Q: The target is a cyclophilin-like domain-containing protein from Pseudomonadota.

Target sequence: MNDAHQTAYFTANGQTFDIQLENNPTAQAFAELLPLDLTMRDHLNNEKFAALPNALPRQDQTAGYIQTGDIMLYQGGTLVVFYECFTSSYRYTRIGKINNPDQLKQALGRKDVQVKLTIE

Starting binder: SLSEQELDAIEYFFHRFADKVEQEGPEAVSDDTIEQALEFLKELAEHAGENERARRLVKKYSRFVSRNMAEKLESNPELLELYEEIQRLAQ

The predicted pose of the binder on its target:
């Protein structure tokens, strides 16, 4: 946990989760956008998503098995945070994952959620 | 107004929605998903006067909703009225 590199945080409804960022150009560019305040929308009871203010670099791969806490980029500018596990043929670029996501679904709620993304 | 990133995110929503309808049928779509779809259509419609992409998307996705969600709209007067309001806003 005390990696000298940057650590990002995801806060929803008063609960803060640590993000482990991927080691790739997309995650680096994402980190440079922080802090962000986003209204994230729900989709299919699987994920929350929101537009980013800027397009980011892409290295798209087929998702395969998605796990709760996965944070991905759809195309150049859609941030997606998954709170269910499922198999997907959609293509994303990985940004990171929430380390301890057990309470993530509860924190996100059913509908729109205000999310603060920060970095130390 | 609406950025390209915001329009792309709305298209992500509808792409996933269309795939669910194709794979599982329209009955598998929850009322919450239909409400979110109508809220996105309303947002697109509010910008259709000055944003050509928003104008095209509200038209495209209104047709998708009317074709695939007719029974749910007809059975829920509040959703149907919202859909009709969106059509008026989008002209």
């Amino acid at each position: 946990m005390n990696d000298a590199h940057q650590t990002a945080y995801f806060t929803a409804n008063g609960q803060t989760f640590d993000i482990q960022l991927e080691n790739n150009p997309t995650a680096q560019a994402f980190a440079e956008l922080l802090p962000l305040d986003l209204t994230m929308r729900d989709h299919l009871n699987n994920e929350k998503f929101a537009a980013l203010p800027n397009a980011l670099p892409r290295q798209d791969q087929t998702a395969g098995y998605i796990q709760t806490g996965d944070i991905m980029l759809y195309q150049g500018g859609t941030l997606v945070v998954f709170y269910e596990c499922f198999t997907s043929s959609y293509r994303y670029t990985r940004i990171g994952k929430i380390n301890n996501p057990d309470q993530l679904k509860q924190a996100l709620g059913r509908k729109d959620v205000q999310v603060k993304l920060t970095i130390e | 107004s609406l950025s390209e990133q915001e329009l792309d995110a709305i298209e992500y929503f509808f792409h996933r929605f269309a795939d669910k309808v194709e794979q599982e049928g329209p009955e598998a779509v929850s009322d919450d998903t239909i409400e979110q779809a109508l809220e996105f259509l309303k947002e697109l419609a509010e910008h259709a006067g000055e944003n050509e992409r928003a104008r095209r998307l509200v038209k495209k996705y209104s047709r998708f909703v009317s074709r695939n969600m007719a029974e749910k709209l007809e059975s829920n007067p509040e959703l149907l009225e919202l859909y009709e309001e969106i059509q008026r806003l989008a002209q």

All structures and binding effects here are computed, not measured.

The first step changes the binder by Asp8Arg/Arg16Glu/Glu35Asn. In helix 1, Asp8 grazes target Thr78, while Arg16 lies against target His43, Leu44 and Tyr90 and pairs with Glu47. Glu35, in helix 2, pairs with target Lys111. True or false: the variant and the starting baseline are predicted to bind about equally?

A: False; the variant is predicted to bind far worse. Glu16 puts a negative charge beside target Glu47, and Asn35 loses its partner. Repulsion replacing a salt bridge probably contributes.

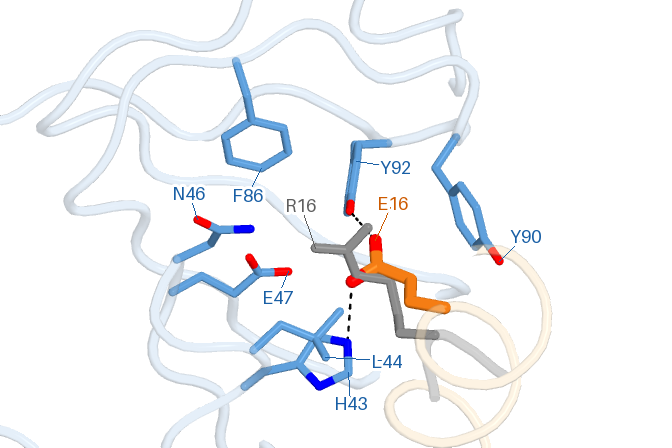
Arg16Glu, with the old side chain gray, the new orange, and target residues including His43, Glu47 and Tyr90 blue. In every panel, a dashed line is a polar contact in that particular model; the text counts only contacts that most of the models share.

Q: Tyr12Asn/Phe17Met follows. Tyr12 hydrogen-bonds to target Glu47 and Tyr92 and nestles among Phe49, Tyr74, Thr78 and Val80; Phe17 brushes target His43. Which is expected to bind more tightly, variant or baseline?

A: The baseline, by far. The binder shifts, and Asn12 retains only target Tyr74 and Tyr92, while Met17 meets Leu44. Asparagine seems too small to replace the ring.

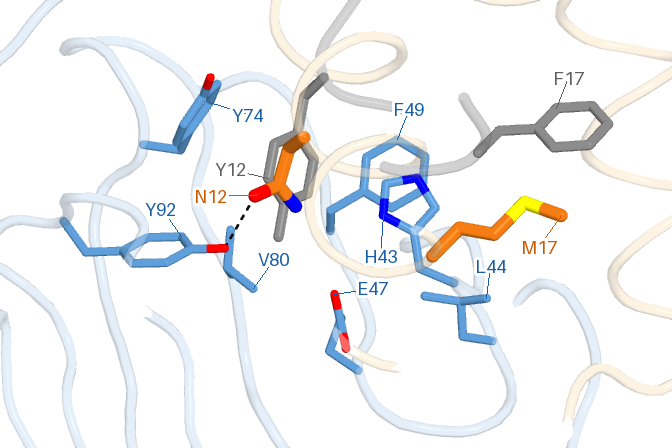
Tyr12Asn/Phe17Met near target Leu44, Glu47, Phe49 and Tyr92.

Q: Glu6 skims target Ala51, Phe13 rests on target His43 and Phe49, and Thr33 skims target Leu44. How does Glu6Arg/Phe13Met/Thr33Lys look for binding?

A: Poor; predicted binding deteriorates sharply. Met13 keeps both neighbours and Lys33 pairs with target Asp42, but Arg6 approaches the positive target Arg41. Repulsion or the missing ring could be responsible.

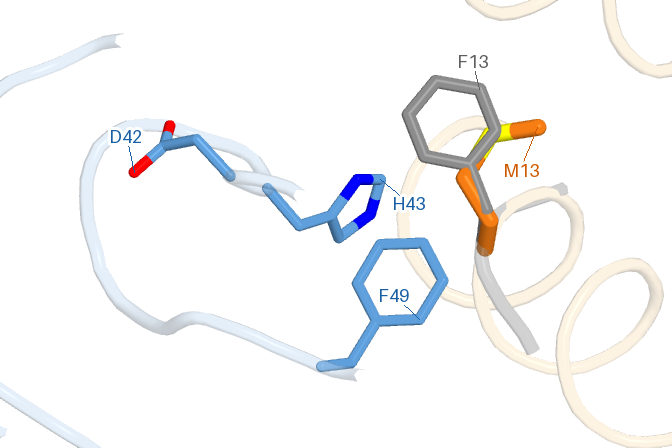
Phe13Met beside target His43 and Phe49.

Q: Gln5 lightly touches target residues Ala51 through Ala55 and Gly77. What is your estimate for Gln5Asp/Phe13Leu, which also replaces the ring on target Phe49?

A: It weakens binding greatly, by this estimate. Asp5 reaches less of that stretch, and binder Ala9 loses its packing on target Ala51. Leu13 keeps the ring's partners, but may fit them less well than a flat aromatic.

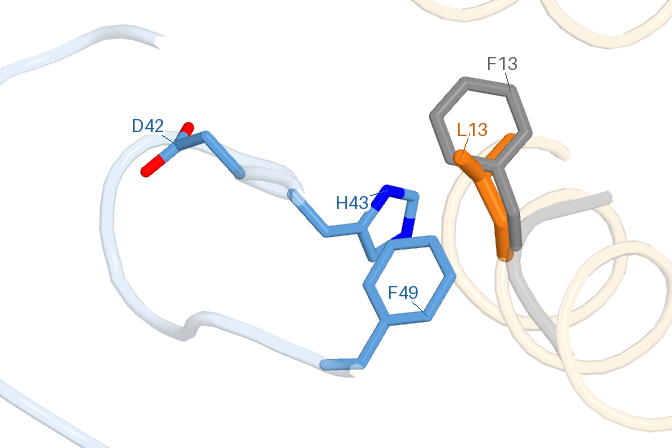
Phe13Leu beside target His43 and Phe49.

Q: Comment on whether Arg16Ala/Asp32Glu/Phe40Tyr favours binding. Arg16 pairs with target Glu47; in helix 2, Asp32 pairs with target Arg110 and Phe40 leans on target Arg41 and Phe49.

A: It strongly disfavours predicted binding. Ala16 holds only target His43, Glu32 scarcely reaches Arg110, and Tyr40 packs as before. The two lost salt bridges are plausible causes.

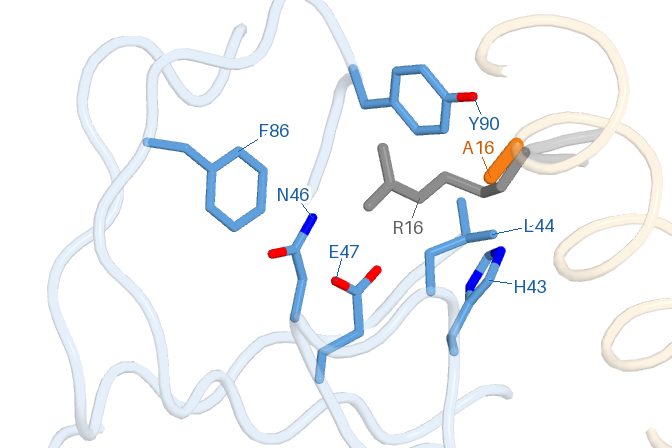
Arg16Ala near target His43, Leu44, Glu47 and Tyr90.

Q: Gln5Gly/Glu35Tyr/Phe40Met alters the light contact around target Asn54, the pairing with Lys111 and the packing on Arg41 and Phe49. Plainly, does it help or harm?

A: Neither, in the prediction, so the baseline stays. Gly5 only grazes target Ala51, Tyr35 finds no steady partner, and Met40 preserves the packing. The Lys111 bridge looks dispensable, though new links from binder His15 to target Tyr74 and binder Glu43 to target Arg41 may compensate.

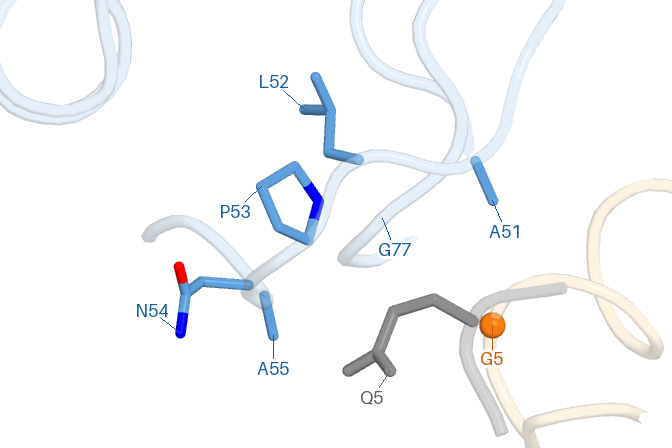
Gln5Gly near target Ala51, Asn54 and Ala55.

Q: In Gln5Leu/Lys42Leu, the original Gln5 skims the target around Asn54, and Lys42 has no steady target contact. Is it true that predicted binding stays about equal?

A: False; the variant is predicted to bind better and becomes the baseline. Leu5 settles against target Asn54 and Ala55, while Leu42 stays off the interface. Nonpolar packing on this loop is the likelier explanation, though neither change appears alone.

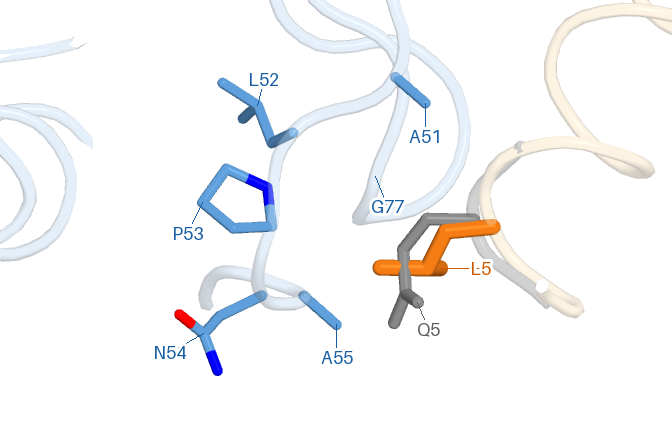
Gln5Leu beside target Asn54 and Ala55.

Q: Compare Gln36Val/Ala37Gly/Tyr83Phe with that baseline. Gln36 brushes target Arg41, Asp42 and Asp112; Ala37 and helix 4's Tyr83 make no lasting target contact. Which should bind more tightly?

A: The variant, by prediction, so all three changes carry forward. Val36 barely meets the target, and the other two remain clear. Elsewhere, binder Arg16 gains a hydrogen bond to target Asn46, and binder Thr33 to the backbone of target Leu44. The helices may seat better, but the changed residues' own contacts don't explain it.

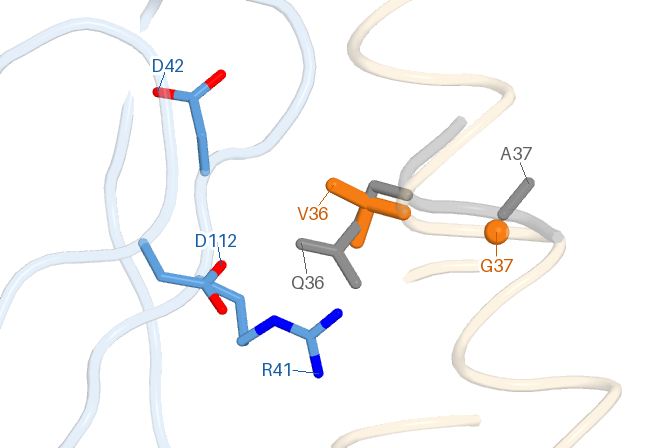
Gln36Val/Ala37Gly near target Arg41, Asp42 and Asp112.

Q: His15 makes a backbone hydrogen bond with target Tyr90, Arg16 engages target Asn46 and Glu47, and Phe40 covers target Arg41 and Phe49. How does His15Val/Arg16Thr/Phe40Asp look?

A: Poor; predicted binding falls steeply. Val15 packs on target Tyr90, Thr16 bonds to His43, and Asp40 pairs with Arg41. These apparently cannot replace the arginine's network and the packing on Phe49.

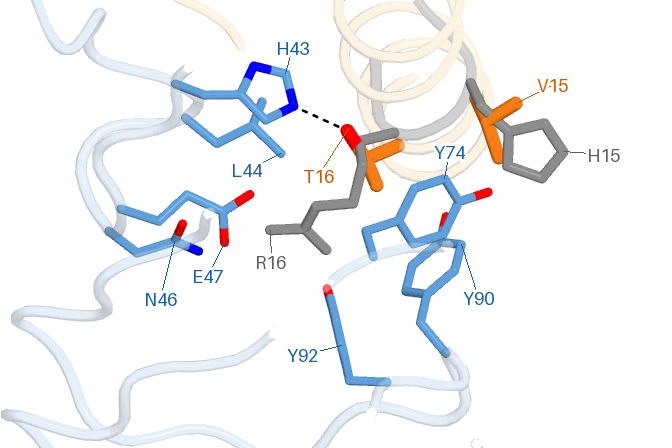
Arg16Thr/His15Val near target His43, Glu47 and Tyr90.

Q: Does Glu6Ile/His15Asn/Arg16Leu strengthen, weaken or preserve binding? The old residues meet target Ala51 faintly, Tyr90, and the patch around Glu47, respectively.

A: It weakens it greatly, by this estimate. Ile6 remains marginal and Asn15 keeps the backbone bond. Leu16 rests on target His43 and Tyr90 but cannot bond to Asn46 or Glu47, a likely cost.

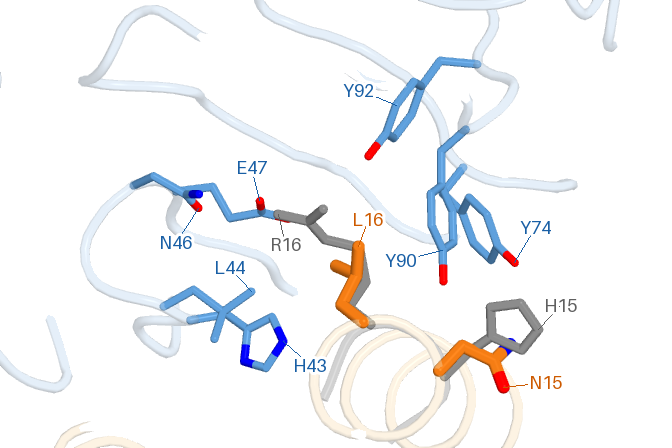
Arg16Leu/His15Asn near target Asn46, Glu47 and Tyr90.

Q: Comment on Asp32Ser/Glu35Asp/Phe40Trp, at the positions that pair with target Arg110 and Lys111 and cover target Phe49.

A: It heavily disfavours predicted binding. Both salt bridges vanish, while Trp40 keeps the same neighbours. Lost charge pairing or tryptophan's bulk could be to blame.

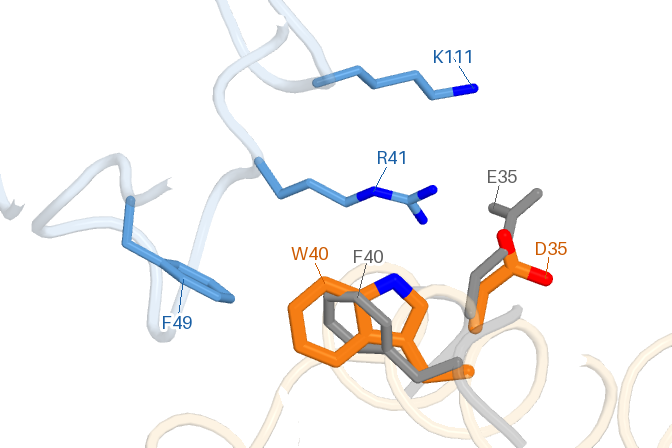
Phe40Trp/Glu35Asp near target Arg41, Phe49 and Lys111.

Q: Tyr12 sits among the target's aromatics, and Asp32 pairs with target Arg110. Tell me plainly whether Tyr12Ile/Asp32Trp helps or harms.

A: It harms predicted binding badly. No reliable placement emerges, so new contacts are unknown. Isoleucine lacks tyrosine's ring and hydroxyl, and tryptophan lacks aspartate's charge; either could matter.

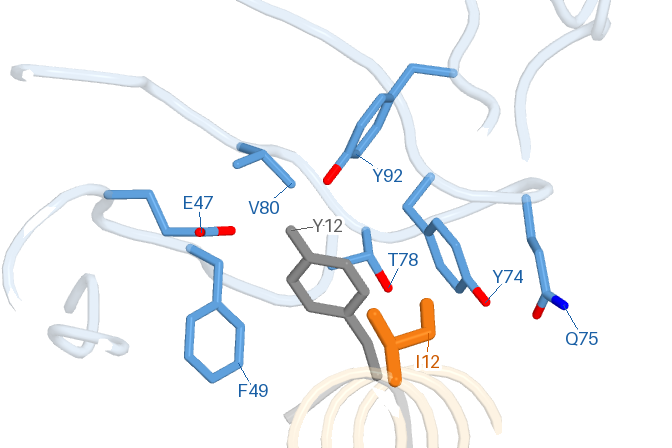
Tyr12Ile overlaid on the baseline's pose, near target Glu47, Phe49 and Tyr92.

Q: Arg16Leu/Val36Gln replaces the partner of target Glu47 and restores the glutamine where Val36 grazes target Arg41 and Asp42. True or false: predicted binding matches the baseline?

A: False; it is predicted to be worse. Leu16 again packs without the polar links, and binder Thr33 loses its bond to target Leu44. Gln36 remains peripheral. This fits a need for arginine, though the reversal may contribute.

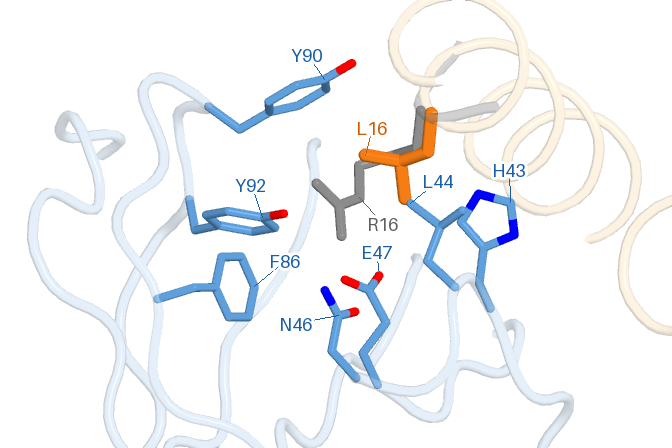
Arg16Leu near target His43, Asn46, Glu47 and Tyr90.

Q: Tyr12 bonds to target Glu47 and Tyr92, and Ser30, in a binder loop, to target Asn45. Which is expected to bind more tightly, Tyr12Glu/Ser30Gln or the baseline?

A: The baseline, by a wide margin. The variant's position on the target is uncertain. Glutamate would bring negative charge into a largely nonpolar site beside target Glu47, probably a poor match.

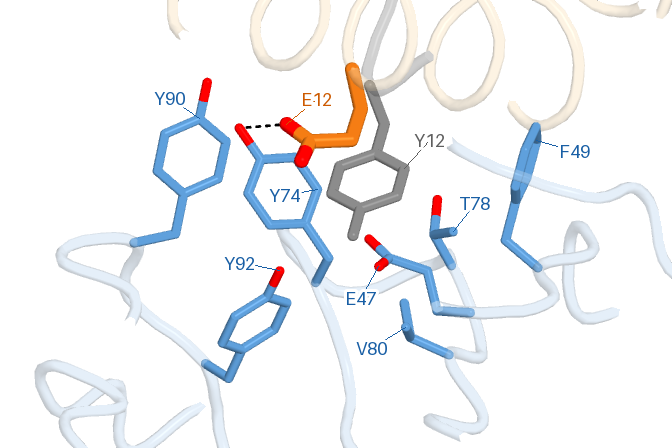
Tyr12Glu near target Glu47, Phe49 and Val80.

Q: Neither Ser3, near the binder's start, nor Leu89, in helix 4, steadily touches the target. How does Ser3Thr/Leu89Glu look?

A: Unremarkable, with predicted binding about unchanged. Both replacements also stay off the target, which probably explains it. Neither is kept.

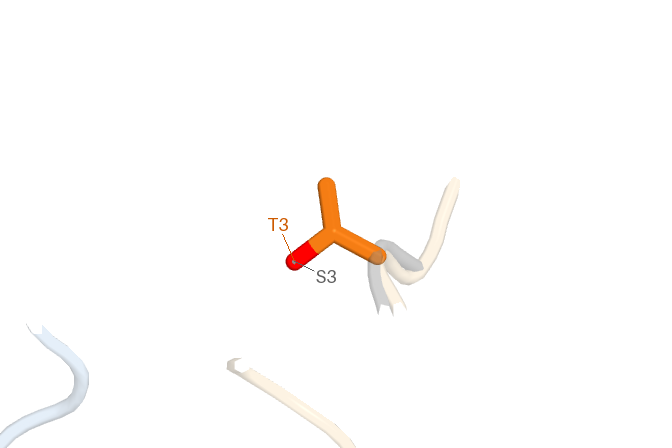
Ser3Thr, with no target residue close enough to draw.

Q: Ala9 fits against target Phe49 and Ala51, Asp32 pairs with target Arg110, and Val36 grazes target Arg41. What is your estimate for Ala9Gln/Asp32Gln/Val36Lys?

A: Greatly weakened binding, by this estimate, with no dependable pose. Gln9 may be too large, Gln32 gives up its charge, and Lys36 could repel target Arg41.

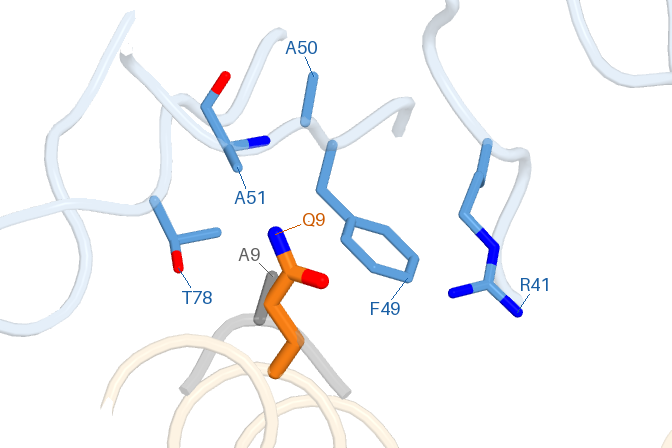
Ala9Gln near target Phe49, Ala51 and Thr78.

Q: Comment on Ala9Gly/Phe13Met. Both old residues rest on target Phe49, with Ala9 also against Ala51 and Phe13 against His43.

A: It strongly disfavours predicted binding. Gly9 barely reaches the target, and binder Tyr12 loses target Thr78, although Met13 keeps its partners. Glycine may leave a gap and loosen the helix, and methionine may imitate the ring poorly.

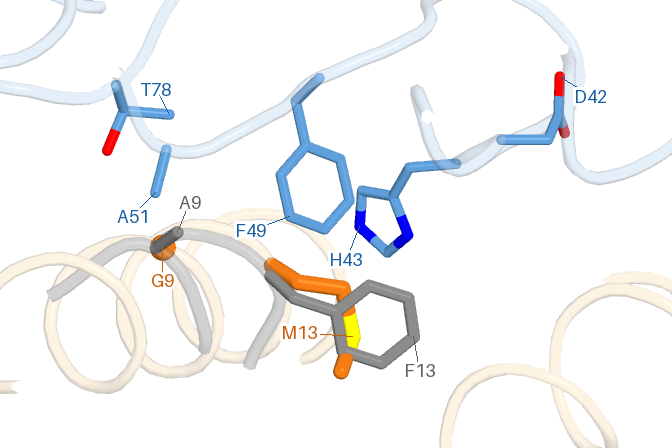
Phe13Met/Ala9Gly near target His43, Phe49 and Ala51.

Q: Leu5 lies on target Asn54 and Ala55, and Glu35 pairs with target Lys111. Does Leu5Ile/Glu35Asp help or harm?

A: It harms predicted binding severely. Ile5 adds target Ala51 and Gly77, but Asp35 loses Lys111, and the hydrogen bonds to target Asn46 and Leu44 disappear. Since Tyr35 was tolerated without that bridge, altered seating may matter more; the contacts don't settle it.

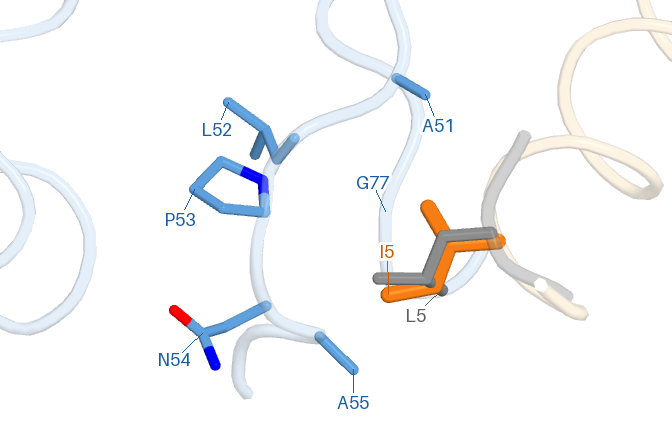
Leu5Ile near target Ala51, Asn54, Ala55 and Gly77.

Q: Which design is best overall?

A: The one carrying Gln5Leu/Gln36Val/Ala37Gly/Lys42Leu/Tyr83Phe. It has a confidently modelled interface and is predicted to bind far better than the start.

Final binder: SLSELELDAIEYFFHRFADKVEQEGPEAVSDDTIEVGLEFLLELAEHAGENERARRLVKKYSRFVSRNMAEKLESNPELLELFEEIQRLAQ

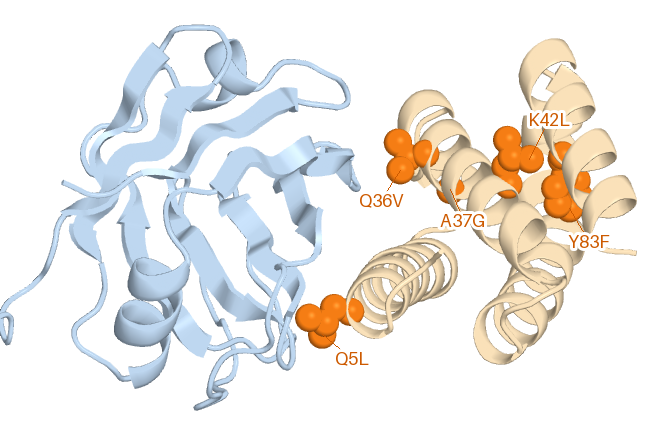
The final complex, with the target pale blue, the binder pale orange and the changed side chains as orange spheres.

Q: What does this target want from a binder?

A: The predictions favour a closely fitting helix 1: leucine at 5 against target Asn54 and Ala55, a small alanine at 9 and an aromatic phenylalanine at 13 over target Phe49, tyrosine at 12 for both packing and hydrogen bonds, and arginine at 16 for target Asn46 and Glu47.

In helix 2, they favour Asp32 opposite target Arg110 and a hydrophobic residue at 40, phenylalanine or possibly methionine. Val36 and Gly37 belong to an improving combination, while Glu35's salt bridge appears negotiable.

Because the changes come in groups, individual roles remain inferences. Still, the predictions argue against acids near target Glu47, added positive charge near target Arg41, aspartate at binder position 35, and replacing binder residues 9, 12, 13 or 16.